Researcher: The target is a PIN domain-containing protein from the Parcubacteria group: MSATEKLLKVFLDTSALLSGLNSPLGASGLILSFFKLEKIQIVISQDVIEEAERALKNKFPLLRTALLDFLVSHPVITKKINSTELRRASSLLFTEDAPILAGALKGRVDVLVTLDKKFETMIKNKVKFEVLSPGEFLKKYKSELQS

The starting nanobody is: QVQLVESGGGLVQAGDSLRLSCAASGRTDDILIIAWFRQAPGKEREFVAAISWESGFTYYADSVRGRFTISKDNAKNTVNLRMNSLKSEDTAIYYCAADLIRTEENSNRRSRLDYWGQGTQVTVSS

Structure prediction before any mutation:
Amino acid sequence: MSATEKLLKVFLDTSALLSGLNSPLGASGLILSFFKLEKIQIVISQDVIEEAERALKNKFPLLRTALLDFLVSHPVITKKINSTELRRASSLLFTEDAPILAGALKGRVDVLVTLDKKFETMIKNKVKFEVLSPGEFLKKYKSELQS
Amino acid sequence: QVQLVESGGGLVQAGDSLRLSCAASGRTDDILIIAWFRQAPGKEREFVAAISWESGFTYYADSVRGRFTISKDNAKNTVNLRMNSLKSEDTAIYYCAADLIRTEENSNRRSRLDYWGQGTQVTVSS
Repeated sequence: MSATEKLLKVFLDTSALLSGLNSPLGASGLILSFFKLEKIQIVISQDVIEEAERALKNKFPLLRTALLDFLVSHPVITKKINSTELRRASSLLFTEDAPILAGALKGRVDVLVTLDKKFETMIKNKVKFEVLSPGEFLKKYKSELQS
Repeated sequence: QVQLVESGGGLVQAGDSLRLSCAASGRTDDILIIAWFRQAPGKEREFVAAISWESGFTYYADSVRGRFTISKDNAKNTVNLRMNSLKSEDTAIYYCAADLIRTEENSNRRSRLDYWGQGTQVTVSS
């Protein structure tokens, strides 16, 4: 059987990313710590970055520093989605969140992590990857990632 | 591939202003962030300021906040660092560096800043 180690590829939406930056000891914060320890790969899209920047704007200087530190820690970044990719995501999710779903699909991730329960509910049975809250992610993966 | 060329360094008096420029060329569409770092003799290289290439969102170290301004000239693919109220502590070699969009997984963490300019000296005399 394969002995090759493969890191779990975890897509963070904006809610999970900002929550982790704001609360390092919370569930999303622990996920970010696994990324820093090279226990997982984090995937985000350019859309997530721009949404996070808009949310921070000229406010929250500590979060701005944390966002920069995260970005320069080498997450995988999917480039902007094209119209075909957006149409595919829109067929699965007919809301303003379709671009976020498109990013996760483009990233070919293992897990999408979100704090948005409506988003989670709408897509979890329509995609091949896991869709989890930060708490659910830890419940499933924390013991394995800490060993 | 990205090439970065700094310019604008020099000798100035405390309280003066100076503008550094970082001209980017090559595959500039792959740039995520342009950052300025500085290194004084005998010290570690330290972060000064950064700008997101696409959005223009800015970041500053606490030691320069309110004194330095980073901006991007999209027409020239140039990032500028305007340094006001210079102090002797700002004396250093200033480097610009590019953090590129990472679109491929790899199994190892890698230094994000593979593209550095050659540096430009800023000397602030009292």

Where does it sit?

Modeller: Its CDR2 meets a helical face bearing target Glu53, Arg64 and Leu68, while CDR3 runs past target His74 and Ile77. All structures and effects here are computed, not measured. Numbering is sequential along each chain, not by antibody convention.

Researcher: Binder Phe57 lies against target Glu53, Lys57 and Arg64. Does F57S retain, exceed or fall short of the starting design's binding?

Modeller: It falls short in the prediction. Serine hydrogen-bonds to target Glu53 but leaves the other two. Contacts change elsewhere too, including a lost salt bridge from binder Glu105 to target Lys9, so the cause is unclear.

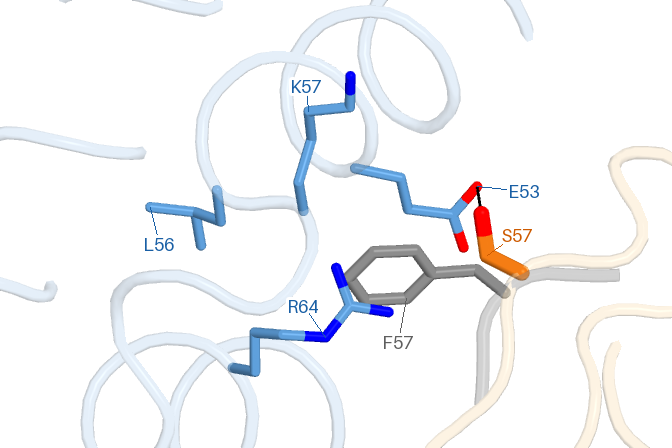
F57S beside target Glu53, Lys57 and Arg64, with the old side chain gray, the new orange and target residues blue. Only one of the repeated predictions is pictured each time, with dashes for its possible hydrogen bonds; the text goes by what most predictions agree on, which may be fewer bonds.

Researcher: In CDR1, Asp30 grazes target Lys79 and Leu32 rests on target Ile77; CDR3's Ser107 has no steady partner. Do D30Q, L32N and S107Y favour binding?

Modeller: They strongly disfavour predicted binding, leaving no reliable placement. Polar asparagine may suit target Ile77 poorly, but the swaps aren't separated.

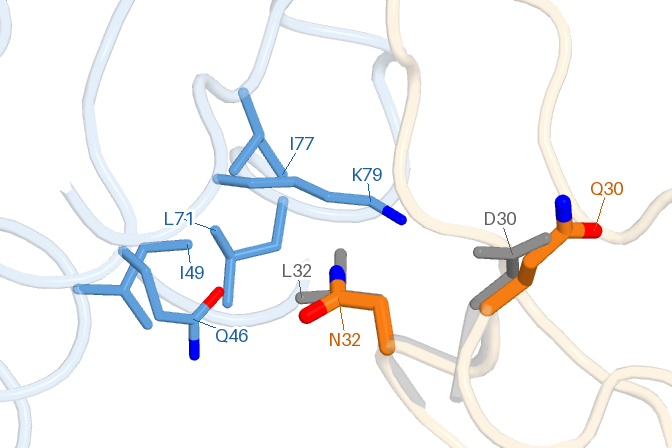
L32N and D30Q overlaid near target Ile77 and Lys79.

Researcher: Binder Leu32 and Ile101 share target Ile77, and binder Ser55 hydrogen-bonds to target Glu53. Would L32I, S55D and I101Y improve affinity?

Modeller: No, predicted affinity drops sharply and the pose becomes uncertain. Aspartate facing glutamate could repel, while the other swaps reshape a hydrophobic contact.

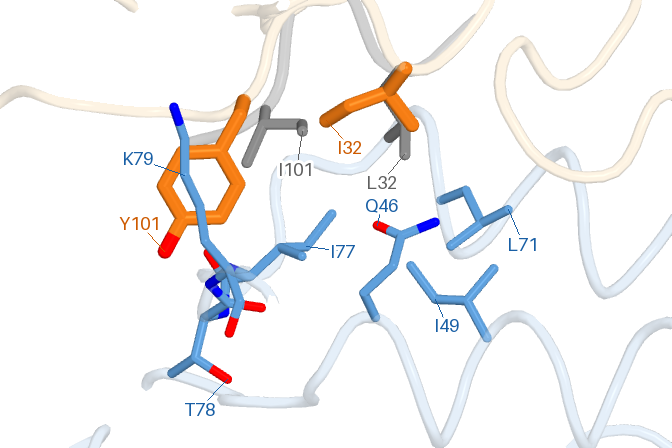
I101Y and L32I overlaid around target Ile77.

Researcher: Tell me whether A50I, F57Q and E105W affect binding. These binder residues currently meet target Leu68, the Glu53 patch and Lys9, respectively.

Modeller: They seem to: modelled binding weakens greatly, with no dependable pose. Crowding and the removed salt bridge are both possible causes.

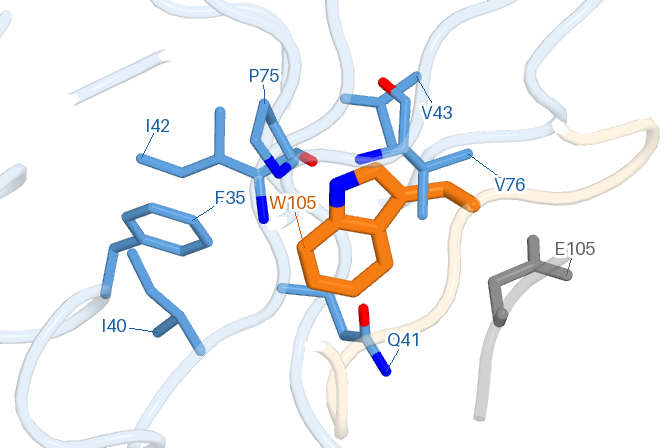
E105W overlaid near target Gln41 and Val76.

Researcher: Binder Ser111 only brushes target His74. How does S111Y compare with the incumbent?

Modeller: It retains about the same predicted binding, so the incumbent stays. Tyrosine also just brushes that histidine, suggesting a peripheral position.

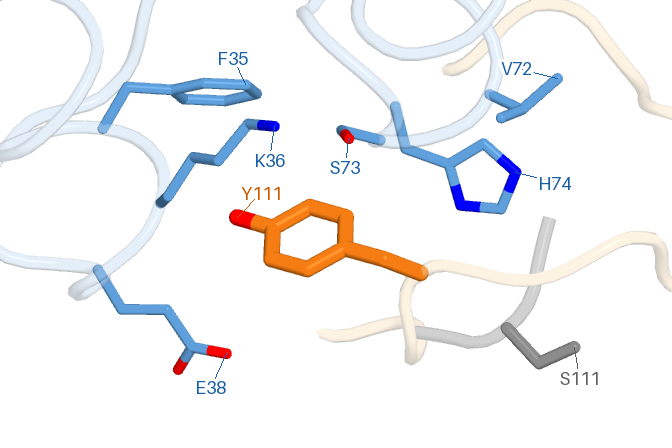
S111Y near target Ser73 and His74.

Researcher: Binder Tyr59 lies across target Arg64 and Leu68. Does Y59K favour binding or disfavour it?

Modeller: The prediction disfavours it heavily. Lysine reaches target Thr65 and forms a salt bridge with target Asp69, but the pose shifts, parting binder Phe47 from target Leu68 and binder Ser52 from target Glu53. One charge pair apparently cannot replace the ring's packing.

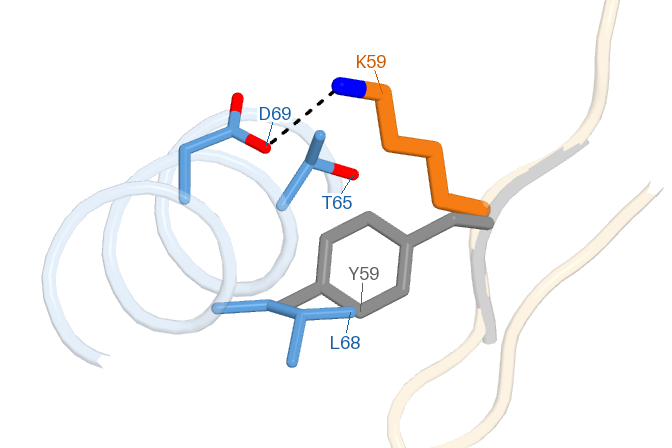
Y59K by target Thr65, Leu68 and Asp69, with the old binder overlaid on the new pose.

Researcher: Binder Ser52 hydrogen-bonds to target Glu53, binder Thr103 touches target Lys79, and binder Asn106 lacks a steady contact. Do S52D, T103S and N106S raise affinity?

Modeller: No, computed affinity plunges and no pose is trustworthy. Replacing a hydrogen-bond donor with an acid beside glutamate is a plausible cause, though not isolated.

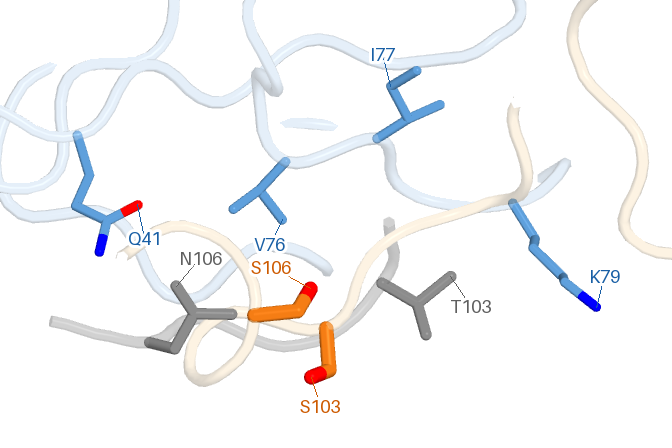
T103S and N106S overlaid near target Val76 and Lys79.

Researcher: Does L32S alone affect binding? That binder leucine covers target Ile77.

Modeller: It seems to: predicted binding is far weaker, with no settled pose. Serine is probably too small and polar to supply leucine's fit.

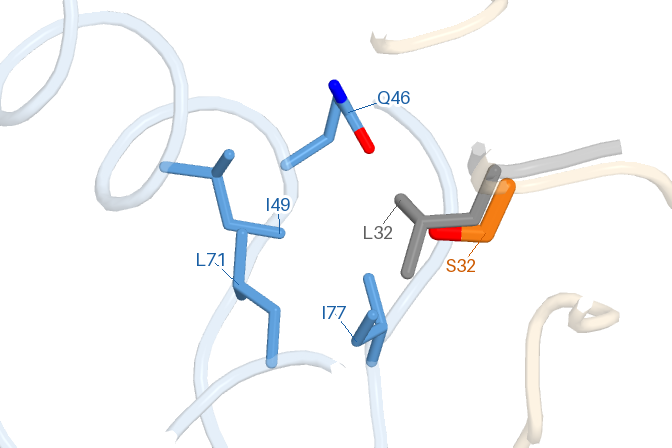
L32S near target Leu71 and Ile77.

Researcher: Back to binder Tyr59, over target Arg64 and Leu68. Does Y59L match the incumbent?

Modeller: It falls far short in the model, which cannot place it securely. Hydrophobicity alone seems insufficient without tyrosine's flat ring and reach.

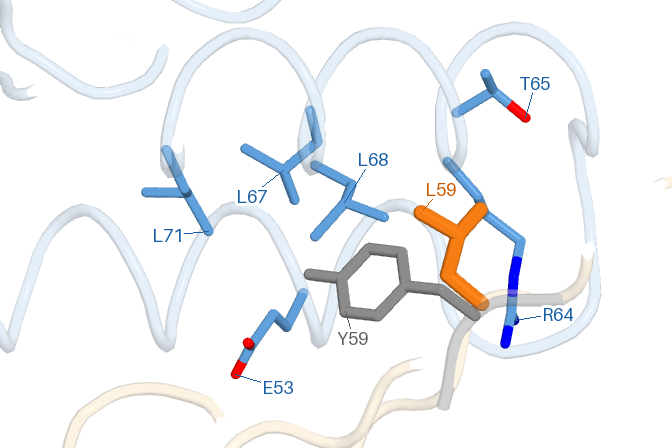
Y59L overlaid beside target Arg64 and Leu68.

Researcher: Does F57G favour binding? It removes the binder ring that meets target Glu53, Lys57 and Arg64.

Modeller: It favours predicted binding and becomes the incumbent. Glycine's backbone hydrogen-bonds to target Glu53, as does binder Tyr59, while binder Glu54 and Ser55 meet target Gln46 and Glu50. Serine here gained some of the same contacts yet fared worse, so glycine's backbone freedom may be what lets CDR2 settle.

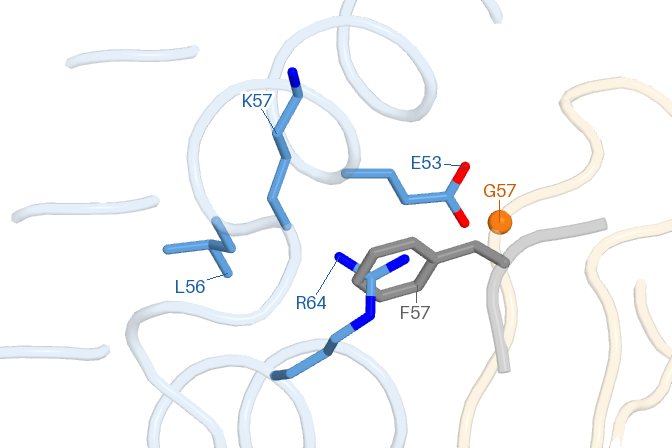
F57G beside target Glu53, Lys57 and Arg64.

Researcher: Binder Glu105 now touches target Lys9 and Gln41, binder Ser111 has no steady partner, and binder Arg112 skims target His74. Do E105Y, S111T and R112D improve affinity?

Modeller: Yes, predicted affinity improves, and all three carry forward. Binder Tyr105 rests against target Leu7 and Gln41 and hydrogen-bonds to target Glu38, while binder Arg102 trades bonds to target Gln41 and the His74 backbone for another to His74. The other new residues make no steady contact. Tyrosine plausibly suits this mixed nonpolar and acidic patch, but the credit belongs to the set.

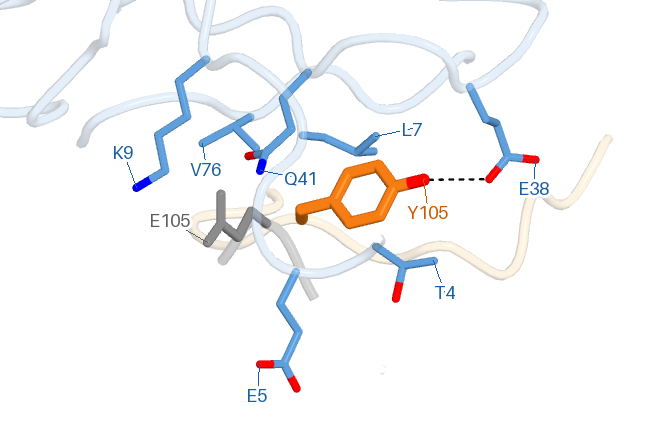
E105Y among target Leu7, Glu38 and Gln41.

Researcher: Binder Asp30 now forms a salt bridge with target Lys79; binder Leu32 and Ser52 still meet target Ile77 and Glu53. Tell me whether D30T, L32I and S52R affect binding.

Modeller: They appear to: computed binding weakens drastically, without a credible pose. Arginine complements glutamate's charge but may not fit, and threonine cannot keep the salt bridge.

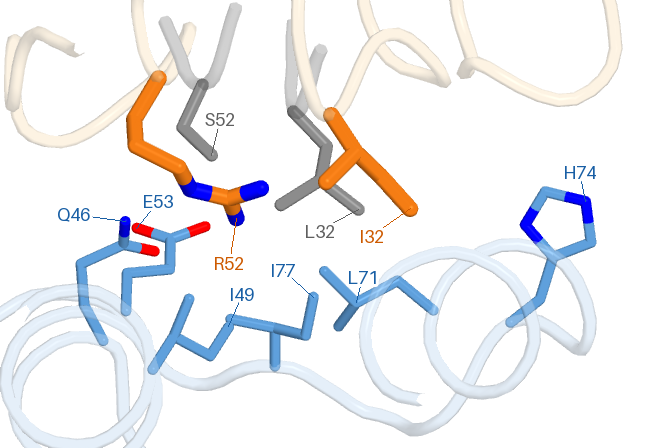
L32I and S52R near target Ile77 and Glu53.

Researcher: Binder Tyr59 hydrogen-bonds to target Glu53, binder Tyr105 to target Glu38, and binder Arg109 to the backbone of target Lys36. How do Y59F, Y105V and R109L compare?

Modeller: They fall far short of the incumbent's predicted binding, and placement is unresolved. Each removes a side-chain hydrogen-bond donor, so the losses may add up.

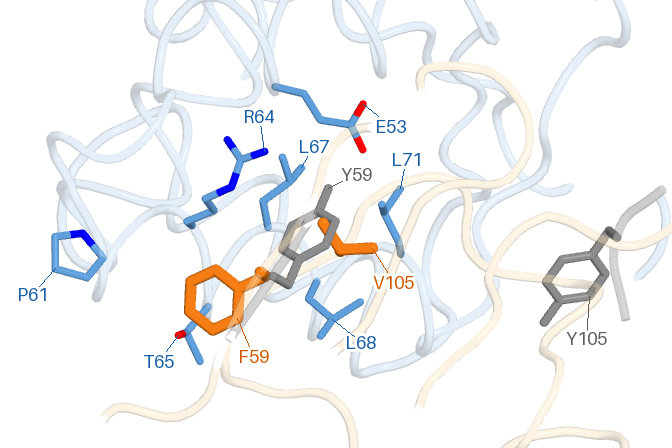
Y59F and Y105V overlaid, with target Glu53, Arg64 and Leu68.

Researcher: Binder Asp30 pairs with target Lys79, binder Gly57 now grazes target Glu53 and Arg64, and binder Arg109 spans target Lys36 and Glu38. Do D30N, G57D and R109N favour binding?

Modeller: They greatly disfavour it in the model, and no pose stands out. Two complementary charges vanish and an acid arrives near target Glu53; any of these could matter.

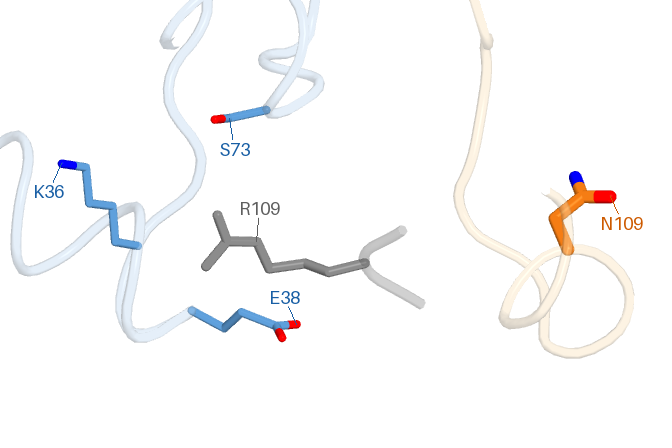
R109N overlaid near target Lys36 and Glu38.

Researcher: Would L32F, I101K and R109I improve affinity? The first two binder positions flank target Ile77, and the third meets target Lys36 and Glu38.

Modeller: No, expected affinity drops steeply, with the pose in doubt. Charge enters a hydrophobic contact and leaves a polar one, perhaps a double mismatch.

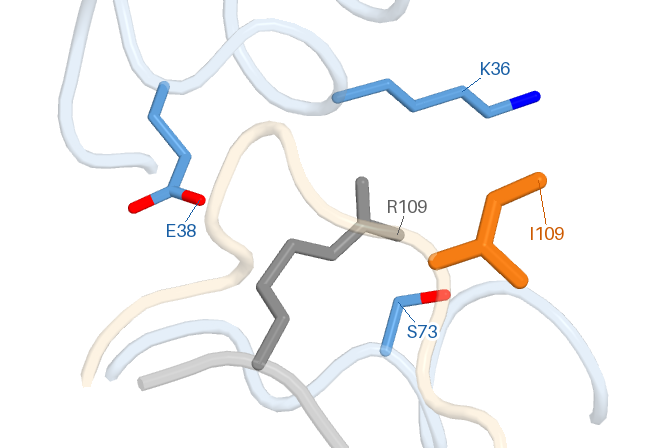
R109I overlaid near target Lys36 and Glu38.

Researcher: Binder Ile33 skims target Leu68 and Val72, binder Thr58 makes a backbone hydrogen bond to target Arg64, and binder Tyr59 contacts target Glu53, Arg64 and Leu68. Do I33F, T58D and Y59M affect binding?

Modeller: They seem to: predicted binding is much weaker, with no firm placement. Losing the tyrosine again is suspect, though the other swaps may contribute.

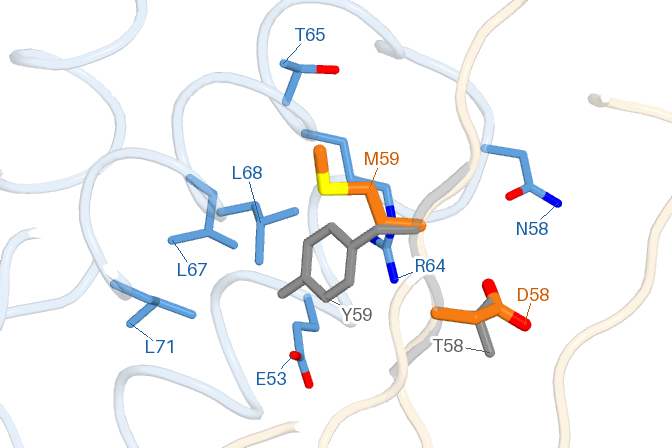
Y59M and T58D overlaid near target Glu53, Arg64 and Leu68.

Researcher: Binder Ala50 touches target Leu68, binder Thr58 bonds to target Arg64, and binder Arg102 bonds to target His74 and, backbone to backbone, Ile77. Do A50I, T58I and R102L retain the incumbent's binding?

Modeller: They fall far short in the prediction, yielding no convincing pose. Leucine lacks arginine's side-chain hydrogen bonding, and isoleucine may crowd target Leu68.

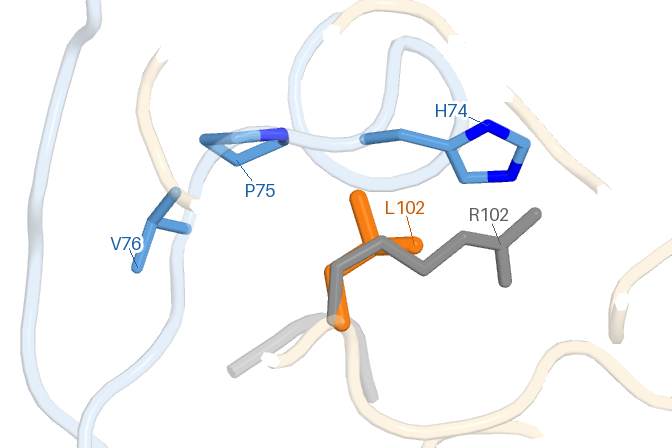
R102L overlaid beside target His74, Pro75 and Val76.

Researcher: Binder Leu32 still sits on target Ile77. Does L32W favour binding or disfavour it?

Modeller: It strongly disfavours predicted binding. Tryptophan lies against target Leu71 and Val72 instead, and binder Arg102 loses its bond to target His74. With serine also faring badly, this spot seems to need leucine's size and shape.

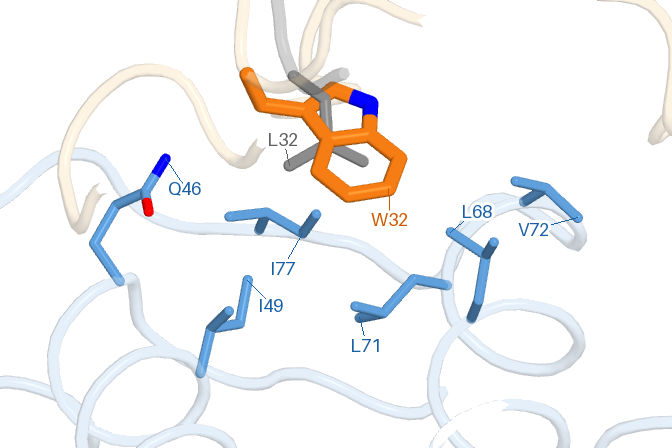
L32W near target Leu71, Val72 and Ile77.

Researcher: Which candidate is best overall?

Modeller: The one carrying F57G, E105Y, S111T and R112D, with a confidently modelled interface and far better predicted binding than the start: QVQLVESGGGLVQAGDSLRLSCAASGRTDDILIIAWFRQAPGKEREFVAAISWESGGTYYADSVRGRFTISKDNAKNTVNLRMNSLKSEDTAIYYCAADLIRTEYNSNRRTDLDYWGQGTQVTVSS

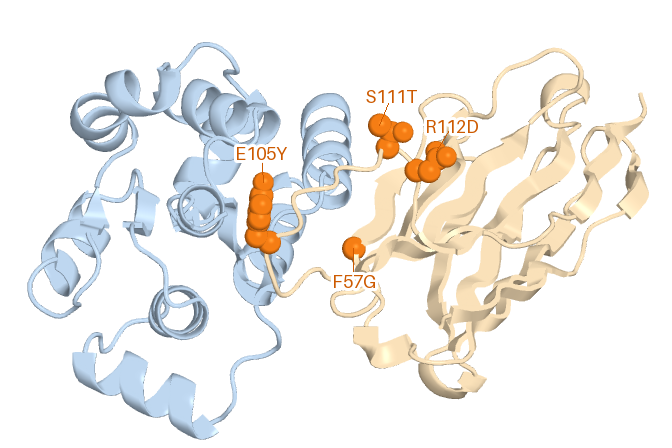
The final complex, target pale blue and binder pale orange, with changed side chains as orange spheres.

Researcher: What does this target want from a binder?

Modeller: The predictions favour close hydrophobic fits bordered by hydrogen bonds. Single swaps support Leu32 against target Ile77, Tyr59 across target Arg64 and Leu68, and glycine at binder position 57.

The other preferences rest on contacts and combined swaps. Binder Phe47 and Ala50 cover target Leu68, and binder Ile101 shares target Ile77. Small donors, binder Ser52 and Ser55, face target Glu53. Binder Asp30 pairs with target Lys79, Arg102 holds target His74, and Tyr105 and Arg109 meet the patch around target Glu38.

The predictions argue against shrinking or enlarging binder Leu32, replacing binder Tyr59 and, less certainly, putting acids beside target Glu53 or stripping CDR3 of its hydrogen-bonding arginines.